Biochemist: A loop phenylalanine, right beside a leucine, stands out at this site on our target, acyl-CoA-binding protein.

The target reads: MSNLQAQFEQAQADVKQLTQRPTNDELLSLYALFKQATEGDVHGKRPGLFDLKGGAKYAAWEELKGMSQEDAQTQYVDKVSQLSQVYA

The starting binder, a nanobody, reads: EVQLVESGGGLVQPGGSLTLSCAASGFTARKYIDAWYRQAPGKKRELVAAIDSDDTIGYMDSVKGRFTISRDNAKNSVYLQMNSLRAEDTAVYYCARFDILSPDNISWGQGTLVTVSS

Here is the predicted structure of the unmutated complex.
Amino acid sequence: MSNLQAQFEQAQADVKQLTQRPTNDELLSLYALFKQATEGDVHGKRPGLFDLKGGAKYAAWEELKGMSQEDAQTQYVDKVSQLSQVYA
Amino acid sequence: EVQLVESGGGLVQPGGSLTLSCAASGFTARKYIDAWYRQAPGKKRELVAAIDSDDTIGYMDSVKGRFTISRDNAKNSVYLQMNSLRAEDTAVYYCARFDILSPDNISWGQGTLVTVSS
Repeated sequence: MSNLQAQFEQAQADVKQLTQRPTNDELLSLYALFKQATEGDVHGKRPGLFDLKGGAKYAAWEELKGMSQEDAQTQYVDKVSQLSQVYA
Repeated sequence: EVQLVESGGGLVQPGGSLTLSCAASGFTARKYIDAWYRQAPGKKRELVAAIDSDDTIGYMDSVKGRFTISRDNAKNSVYLQMNSLRAEDTAVYYCARFDILSPDNISWGQGTLVTVSS
């Protein structure tokens, strides 16, 4: 297991230990980075227009198109670290 | 800042038609949704029809085939053509515009009353 992969898995655990719920924008960013890190570029059917939250998730992931999975892992780790300092 | 002005509401008999208009200004997001919501007395505001910045359109099930949403980009306006109106369509109709990335942060108009009554 690479050092980055271990950090990425630790960050997933750490996000569950936050003392306050992050904002919707912060949660959306984490979702998009997680999908880019684990599945790469956006794929699958775009949610229907009445699924507003699903649409936001798809759009946020889509904005990361072209980002490498390693870069997404790094940004996810950094984001969780920042949130842990704010919500410790 | 976004401003939205609805017009076109009124009293109409069952089976009748109305066209709602919404003039928008001040909005600059690249990916957005224009929508019509409605709120009947004692009920929650509900999404009726939507059109996104890529012209994808959706409708609630009970209005499909009766209502048509459209947009005129030159006039920055959104329309709702309502045909075959029913008593249950009676509500205040609201135009809304929002960033697809922020669906909880909706810019609302003041609303226009549609009454469907004999």

How do they meet?

Structural biologist: Numbering each chain sequentially, that is target Phe50, which lies against binder framework residues Leu47 and Met60. Target Leu49 meets binder Ile33, Ala50 and Asp52, while CDR3 covers the neighbouring helices. Every structure and binding effect here is computed, not measured. Each variant is compared with the template, the best design so far.

Biochemist: Does the Ser53Asn, Asn105Val variant bind less well than the template?

Structural biologist: Yes, it is predicted to bind less well. Neither Ser53 in CDR2 nor Asn105 in CDR3 has a steady target contact, and the variant cannot be placed reliably, so contacts don't explain the loss.

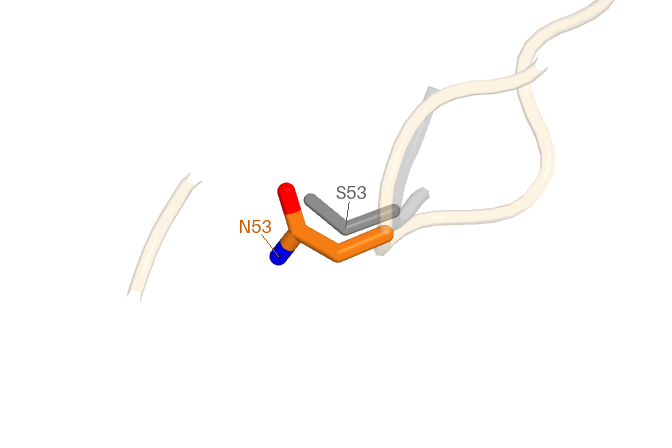
Ser53Asn, with the old side chain gray and the new orange; target residues, blue in other close-ups, are too distant to draw. Each close-up shows one of several predicted models, with close polar atoms joined by dashes; the discussion ignores those that don't recur across predictions.

Biochemist: Tighter or looser binding after Gly58Pro and Ile100Leu?

Structural biologist: Much looser, in the prediction, with no dependable pose. Gly58 in CDR2 grazes target Leu49 and Phe50, and Ile100 in CDR3 grazes target Gly55, Ala56 and Ala59. Proline may strain the backbone, or leucine's branching may fit poorly.

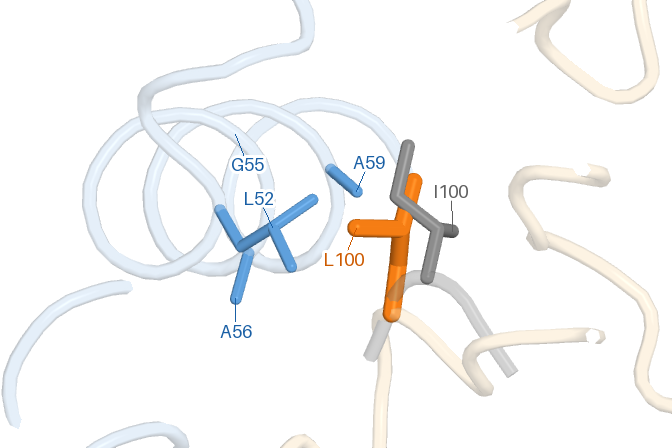
Ile100Leu with target Leu52, Gly55, Ala56 and Ala59.

Biochemist: Explain what Ile33Leu and Leu101Phe do.

Structural biologist: They greatly impair predicted binding and leave the pose uncertain. Ile33 in CDR1 rests on target Leu49, and Leu101 in CDR3 on target Ala59 and Ala60. A rigid ring may sit awkwardly against those alanines, though either mutation could be responsible.

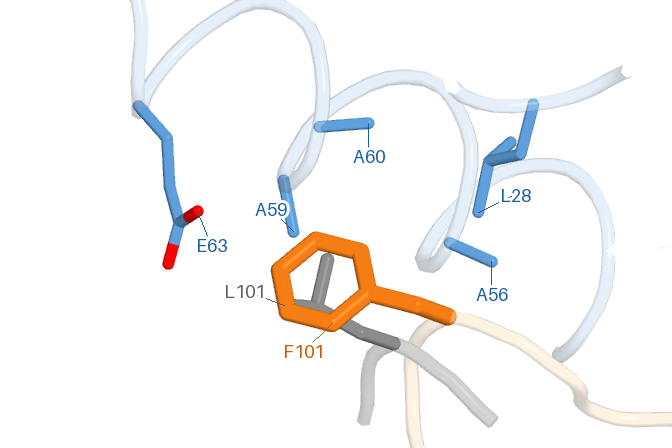
Leu101Phe with target Leu28, Ala59 and Ala60.

Biochemist: Is Ile33Val with Asn105Arg an upgrade?

Structural biologist: Yes, a large predicted upgrade, and it becomes the template. Where asparagine has no steady partner, the long, positive Arg105 forms a salt bridge with target Asp25. The shorter Val33 gives up contact with target Leu49. The bridge is the likelier cause, but the mutations come together.

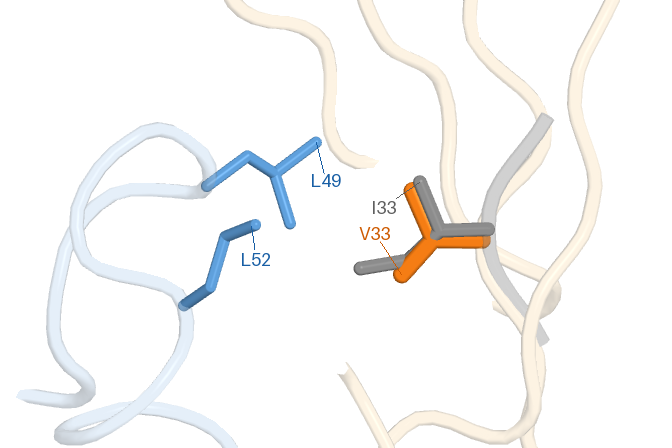
Ile33Val with target Leu49 and Leu52.

Biochemist: Does the Gly58Asp, Arg105Ile variant bind less well?

Structural biologist: No, about as well by prediction, so the template stays. Asp58 settles against target Leu49 and Phe50, which glycine only brushes, while Ile105 loses the bridge to target Asp25. A gain and a loss may cancel.

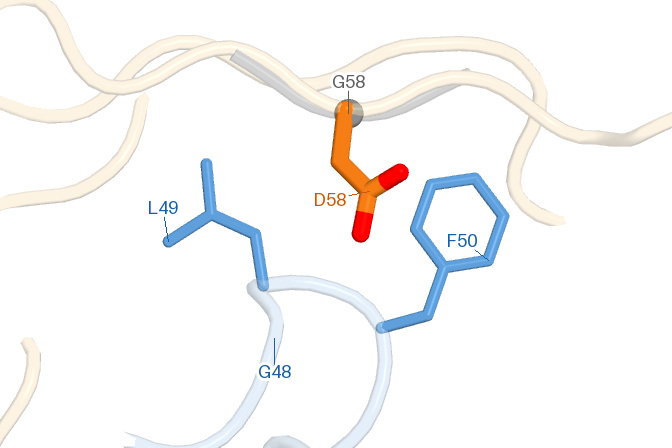
Gly58Asp with target Gly48, Leu49 and Phe50.

Biochemist: Tighter or looser after Asp52Asn and Phe98Gln?

Structural biologist: Much looser, as computed, with no convincing placement. Asp52 in CDR2 lies against target Leu49, and Phe98 in CDR3 against target Leu52. Polar glutamine probably suits that leucine poorly, though removing the aspartate's charge may also matter.

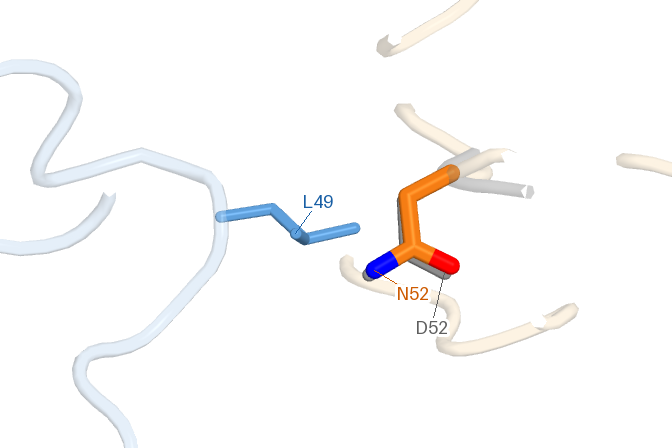
Asp52Asn with target Leu49.

Biochemist: Explain what Ile57Val and Arg105Ile do.

Structural biologist: They sharply impair modelled binding. Either residue at CDR2 position 57 only skims target Leu49, and the bridge to target Asp25 disappears again. This suggests that losing Arg105 is costly without Asp58 to compensate, although valine may contribute.

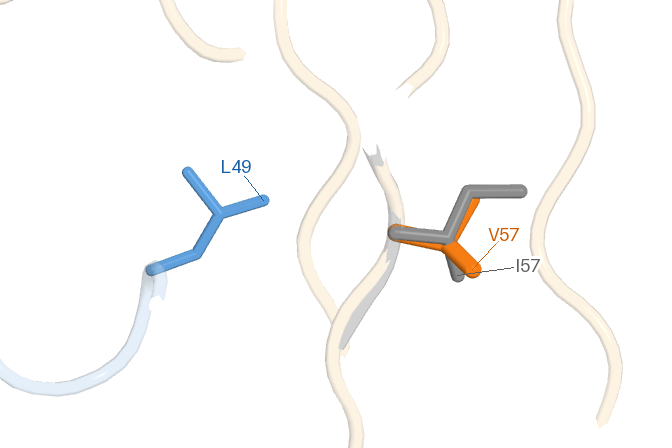
Ile57Val with target Leu49.

Biochemist: Is Ile57Thr with Gly58Asp an upgrade?

Structural biologist: Yes, a predicted upgrade, and both mutations join the template. Thr57, like isoleucine, hardly reaches target Leu49. Asp58 again adds contact with target Leu49 and Phe50, this time with binder Arg105 retained. That points toward the aspartate without ruling out help from threonine.

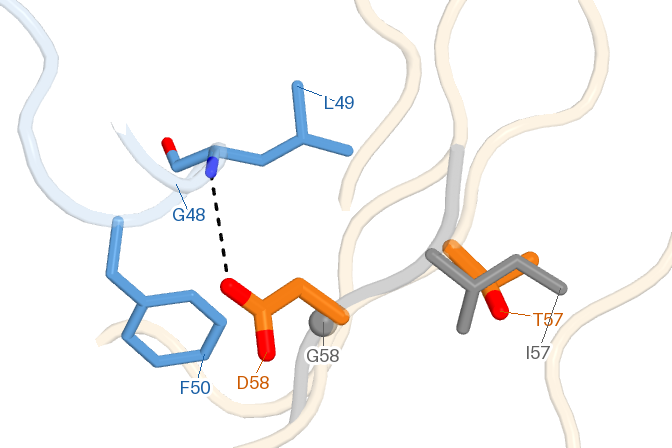
Gly58Asp and Ile57Thr with target Gly48, Leu49 and Phe50.

Biochemist: Does the Asp58Trp, Arg105Asn variant bind less well?

Structural biologist: Yes, far less well by prediction, and its pose is unresolved. Tryptophan may be too bulky where aspartate fits against target Leu49 and Phe50, and neutral asparagine cannot make the salt bridge to target Asp25.

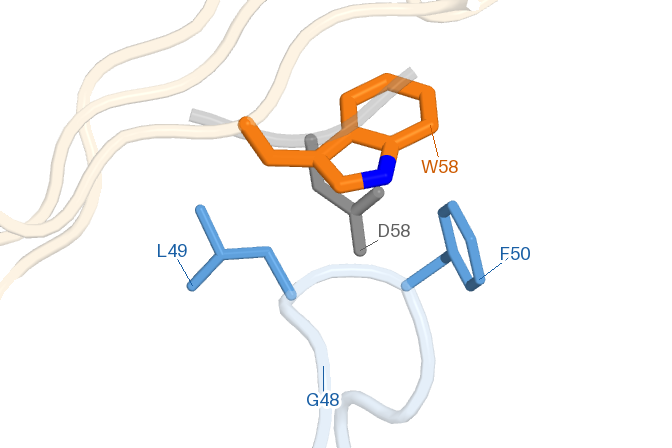
Asp58Trp with target Gly48, Leu49 and Phe50.

Biochemist: Tighter or looser after Lys31Arg, Phe98Trp and Ser102Ala?

Structural biologist: Tighter, as modelled, and this becomes the template. In CDR1, Arg31 keeps lysine's bridge to target Glu62, despite approaching the positive target Arg46. Trp98 stays against target Leu52, perhaps covering it better with its broader ring. Ala102 drops serine's faint contact with target Asp25. No single mutation can claim the gain.

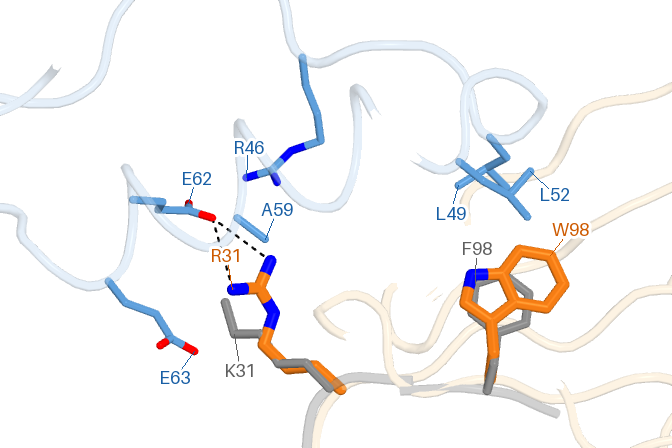
Lys31Arg and Phe98Trp with target Arg46, Leu52 and Glu62.

Biochemist: Explain what Leu101His and Pro103Leu do.

Structural biologist: They strongly impair predicted binding. His101 keeps target Ala59 and Ala60 but trades target Leu28, which Leu101 now reaches, for target Glu63. Leu103 adds target Lys53 to proline's partners, target Leu52 and Ala56. Meanwhile binder Asp104 loses its hydrogen bond to target Asn24, suggesting that CDR3 shifts.

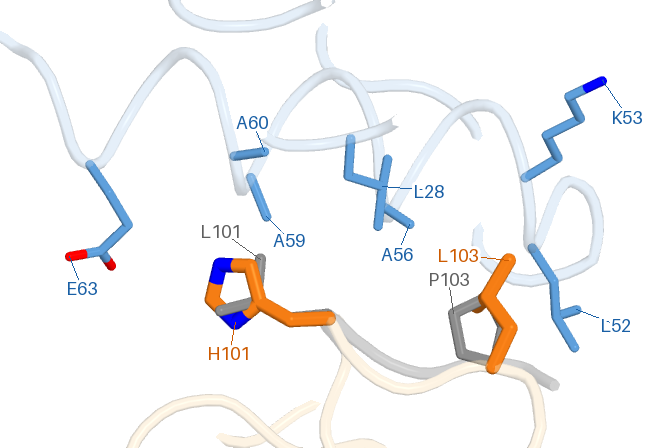
Leu101His and Pro103Leu with target Leu28, Lys53, Ala59 and Glu63.

Biochemist: Is Asp58Ile with Tyr59Leu an upgrade?

Structural biologist: No, a large predicted downgrade. In this template Asp58 hydrogen-bonds to the backbone of target Leu49. Isoleucine still meets target Leu49 and Phe50 but cannot supply that bond. Target Phe50 also loses its light contact with binder position 59 and its packing with binder Met60, so the hold on this loop probably weakens.

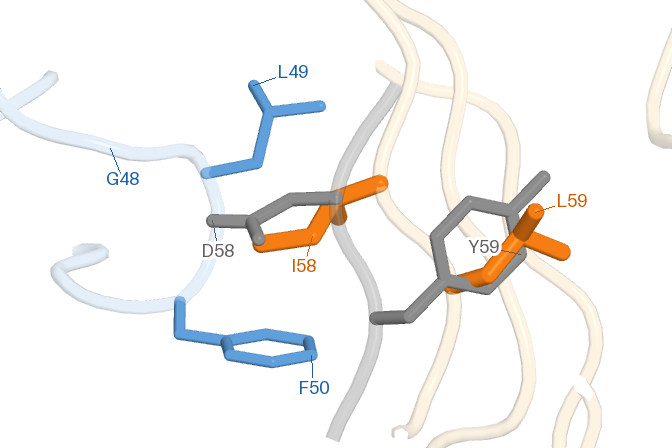
Asp58Ile and Tyr59Leu with target Gly48, Leu49 and Phe50.

Biochemist: Does the Ile100Arg, Ala102Ser variant bind less well?

Structural biologist: Yes, weaker binding is expected. Arg100 retains isoleucine's contact with target Ala59 but brings positive charge near target Arg46, plausibly causing repulsion. Ser102 regains only a glancing contact with target Asp25.

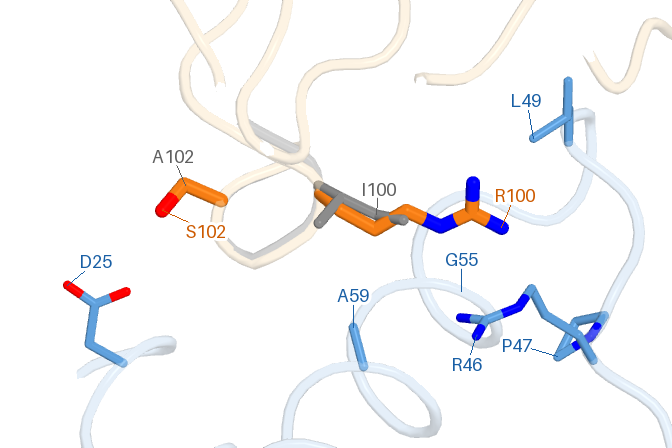
Ile100Arg and Ala102Ser with target Asp25, Arg46 and Ala59.

Biochemist: Tighter or looser after Leu101Ile, Pro103Asn and Asp104Asn?

Structural biologist: Much looser by prediction, with no trustworthy pose. In the template, Leu101 and Pro103 cover the target's helical leucines and alanines, and Asp104 bonds to target Asn24. Changing branching, rigidity and charge together may unsettle that whole stretch.

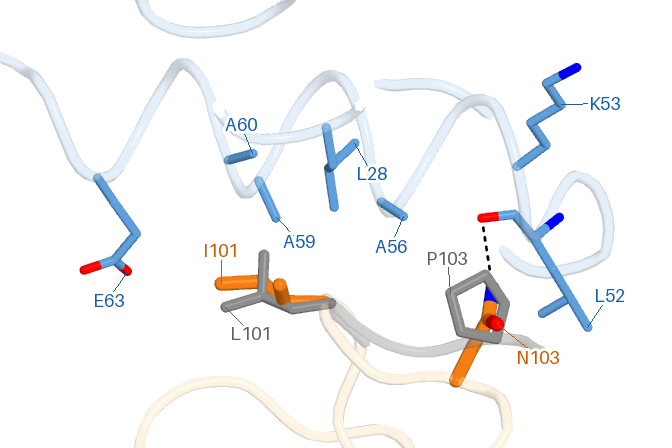
Leu101Ile and Pro103Asn with target Leu28, Leu52, Ala56 and Ala59.

Biochemist: Explain what Arg31Glu, Pro103Phe and Arg105His do.

Structural biologist: They severely impair computed binding. The bridges to target Glu62 and Asp25 vanish, and binder Leu101 leaves target Leu28. Phe103 keeps proline's contacts and adds target Lys53, and binder Ile100 gains target Gly55, but this apparently cannot compensate.

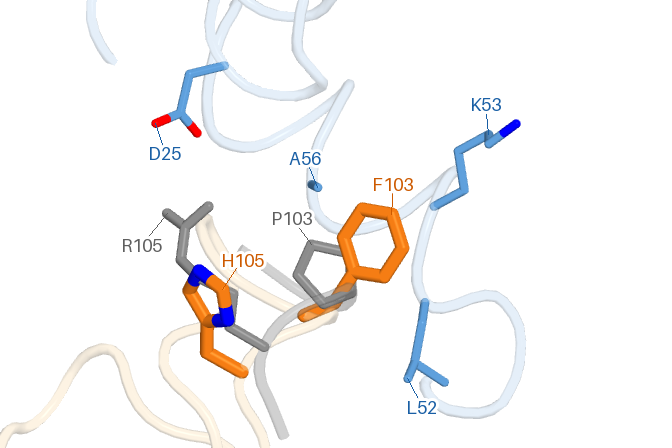
Pro103Phe and Arg105His with target Asp25, Leu52, Lys53 and Ala56.

Biochemist: Is Arg31Leu with Ile100Tyr an upgrade?

Structural biologist: No, a steep predicted downgrade. Leu31 forfeits the bridge to target Glu62, and Tyr100 lies on target Leu49 and Gly55 instead of Ala59. Binder Arg30 gains a bridge to target Glu63, which seems insufficient to offset those changes.

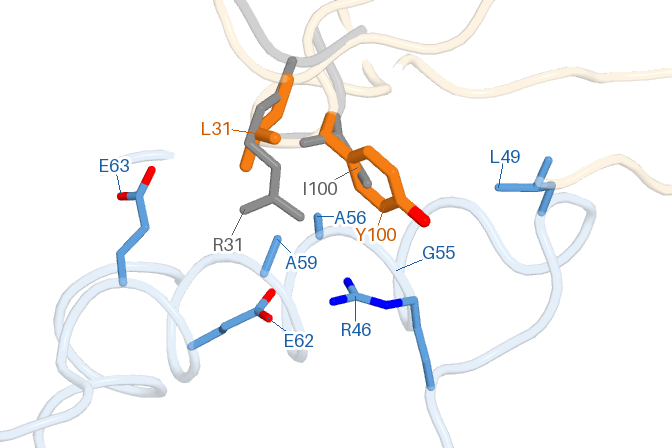
Ile100Tyr and Arg31Leu with target Leu49, Gly55, Ala59 and Glu62.

Biochemist: Does the Asp58Met, Leu101Gln variant bind less well?

Structural biologist: Yes, far less well as modelled, with no reliable placement. Methionine cannot replace aspartate's bond to the backbone of target Leu49, and polar glutamine probably suits target Leu28, Ala59 and Ala60 less than leucine does.

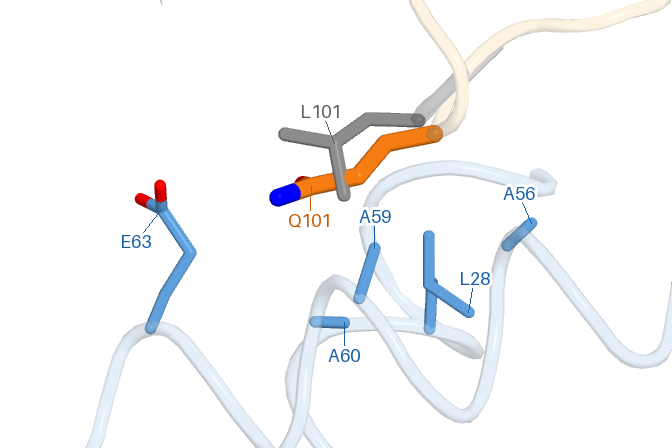
Leu101Gln with target Leu28, Ala59 and Ala60.

Biochemist: Which design is best overall?

Structural biologist: The template carrying Lys31Arg, Ile33Val, Ile57Thr, Gly58Asp, Phe98Trp, Ser102Ala and Asn105Arg. It is predicted to bind far better than the start, with a confidently modelled interface.

Its sequence is: EVQLVESGGGLVQPGGSLTLSCAASGFTARRYVDAWYRQAPGKKRELVAAIDSDDTTDYMDSVKGRFTISRDNAKNSVYLQMNSLRAEDTAVYYCARWDILAPDRISWGQGTLVTVSS

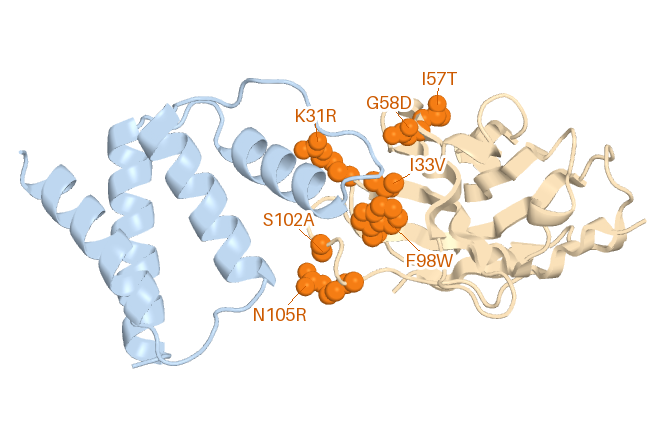
The final complex, target pale blue and binder pale orange, with side chains that differ from the start as orange spheres.

Biochemist: What does this target want from a binder?

Structural biologist: The predictions favor nonpolar packing supported by well-placed polar partners. Around target Leu49 and Phe50, that means binder Leu47, Ala50, Asp52 and Met60, plus an aspartate at 58 that can bond to the loop's backbone. Against the target helices, they favor an aromatic at binder position 98, aliphatic Ile100 and Leu101, and rigid Pro103. Positive side chains at binder positions 31 and 105 pair with target Glu62 and Asp25 respectively, and binder Asp104 bonds to target Asn24.

They disfavor losing those salt bridges, putting proline or large nonpolar residues at binder position 58, adding positive charge at 100, and replacing Leu101 or Pro103, even when new contacts appear. Because the mutations come in groups, each of these preferences remains an inference.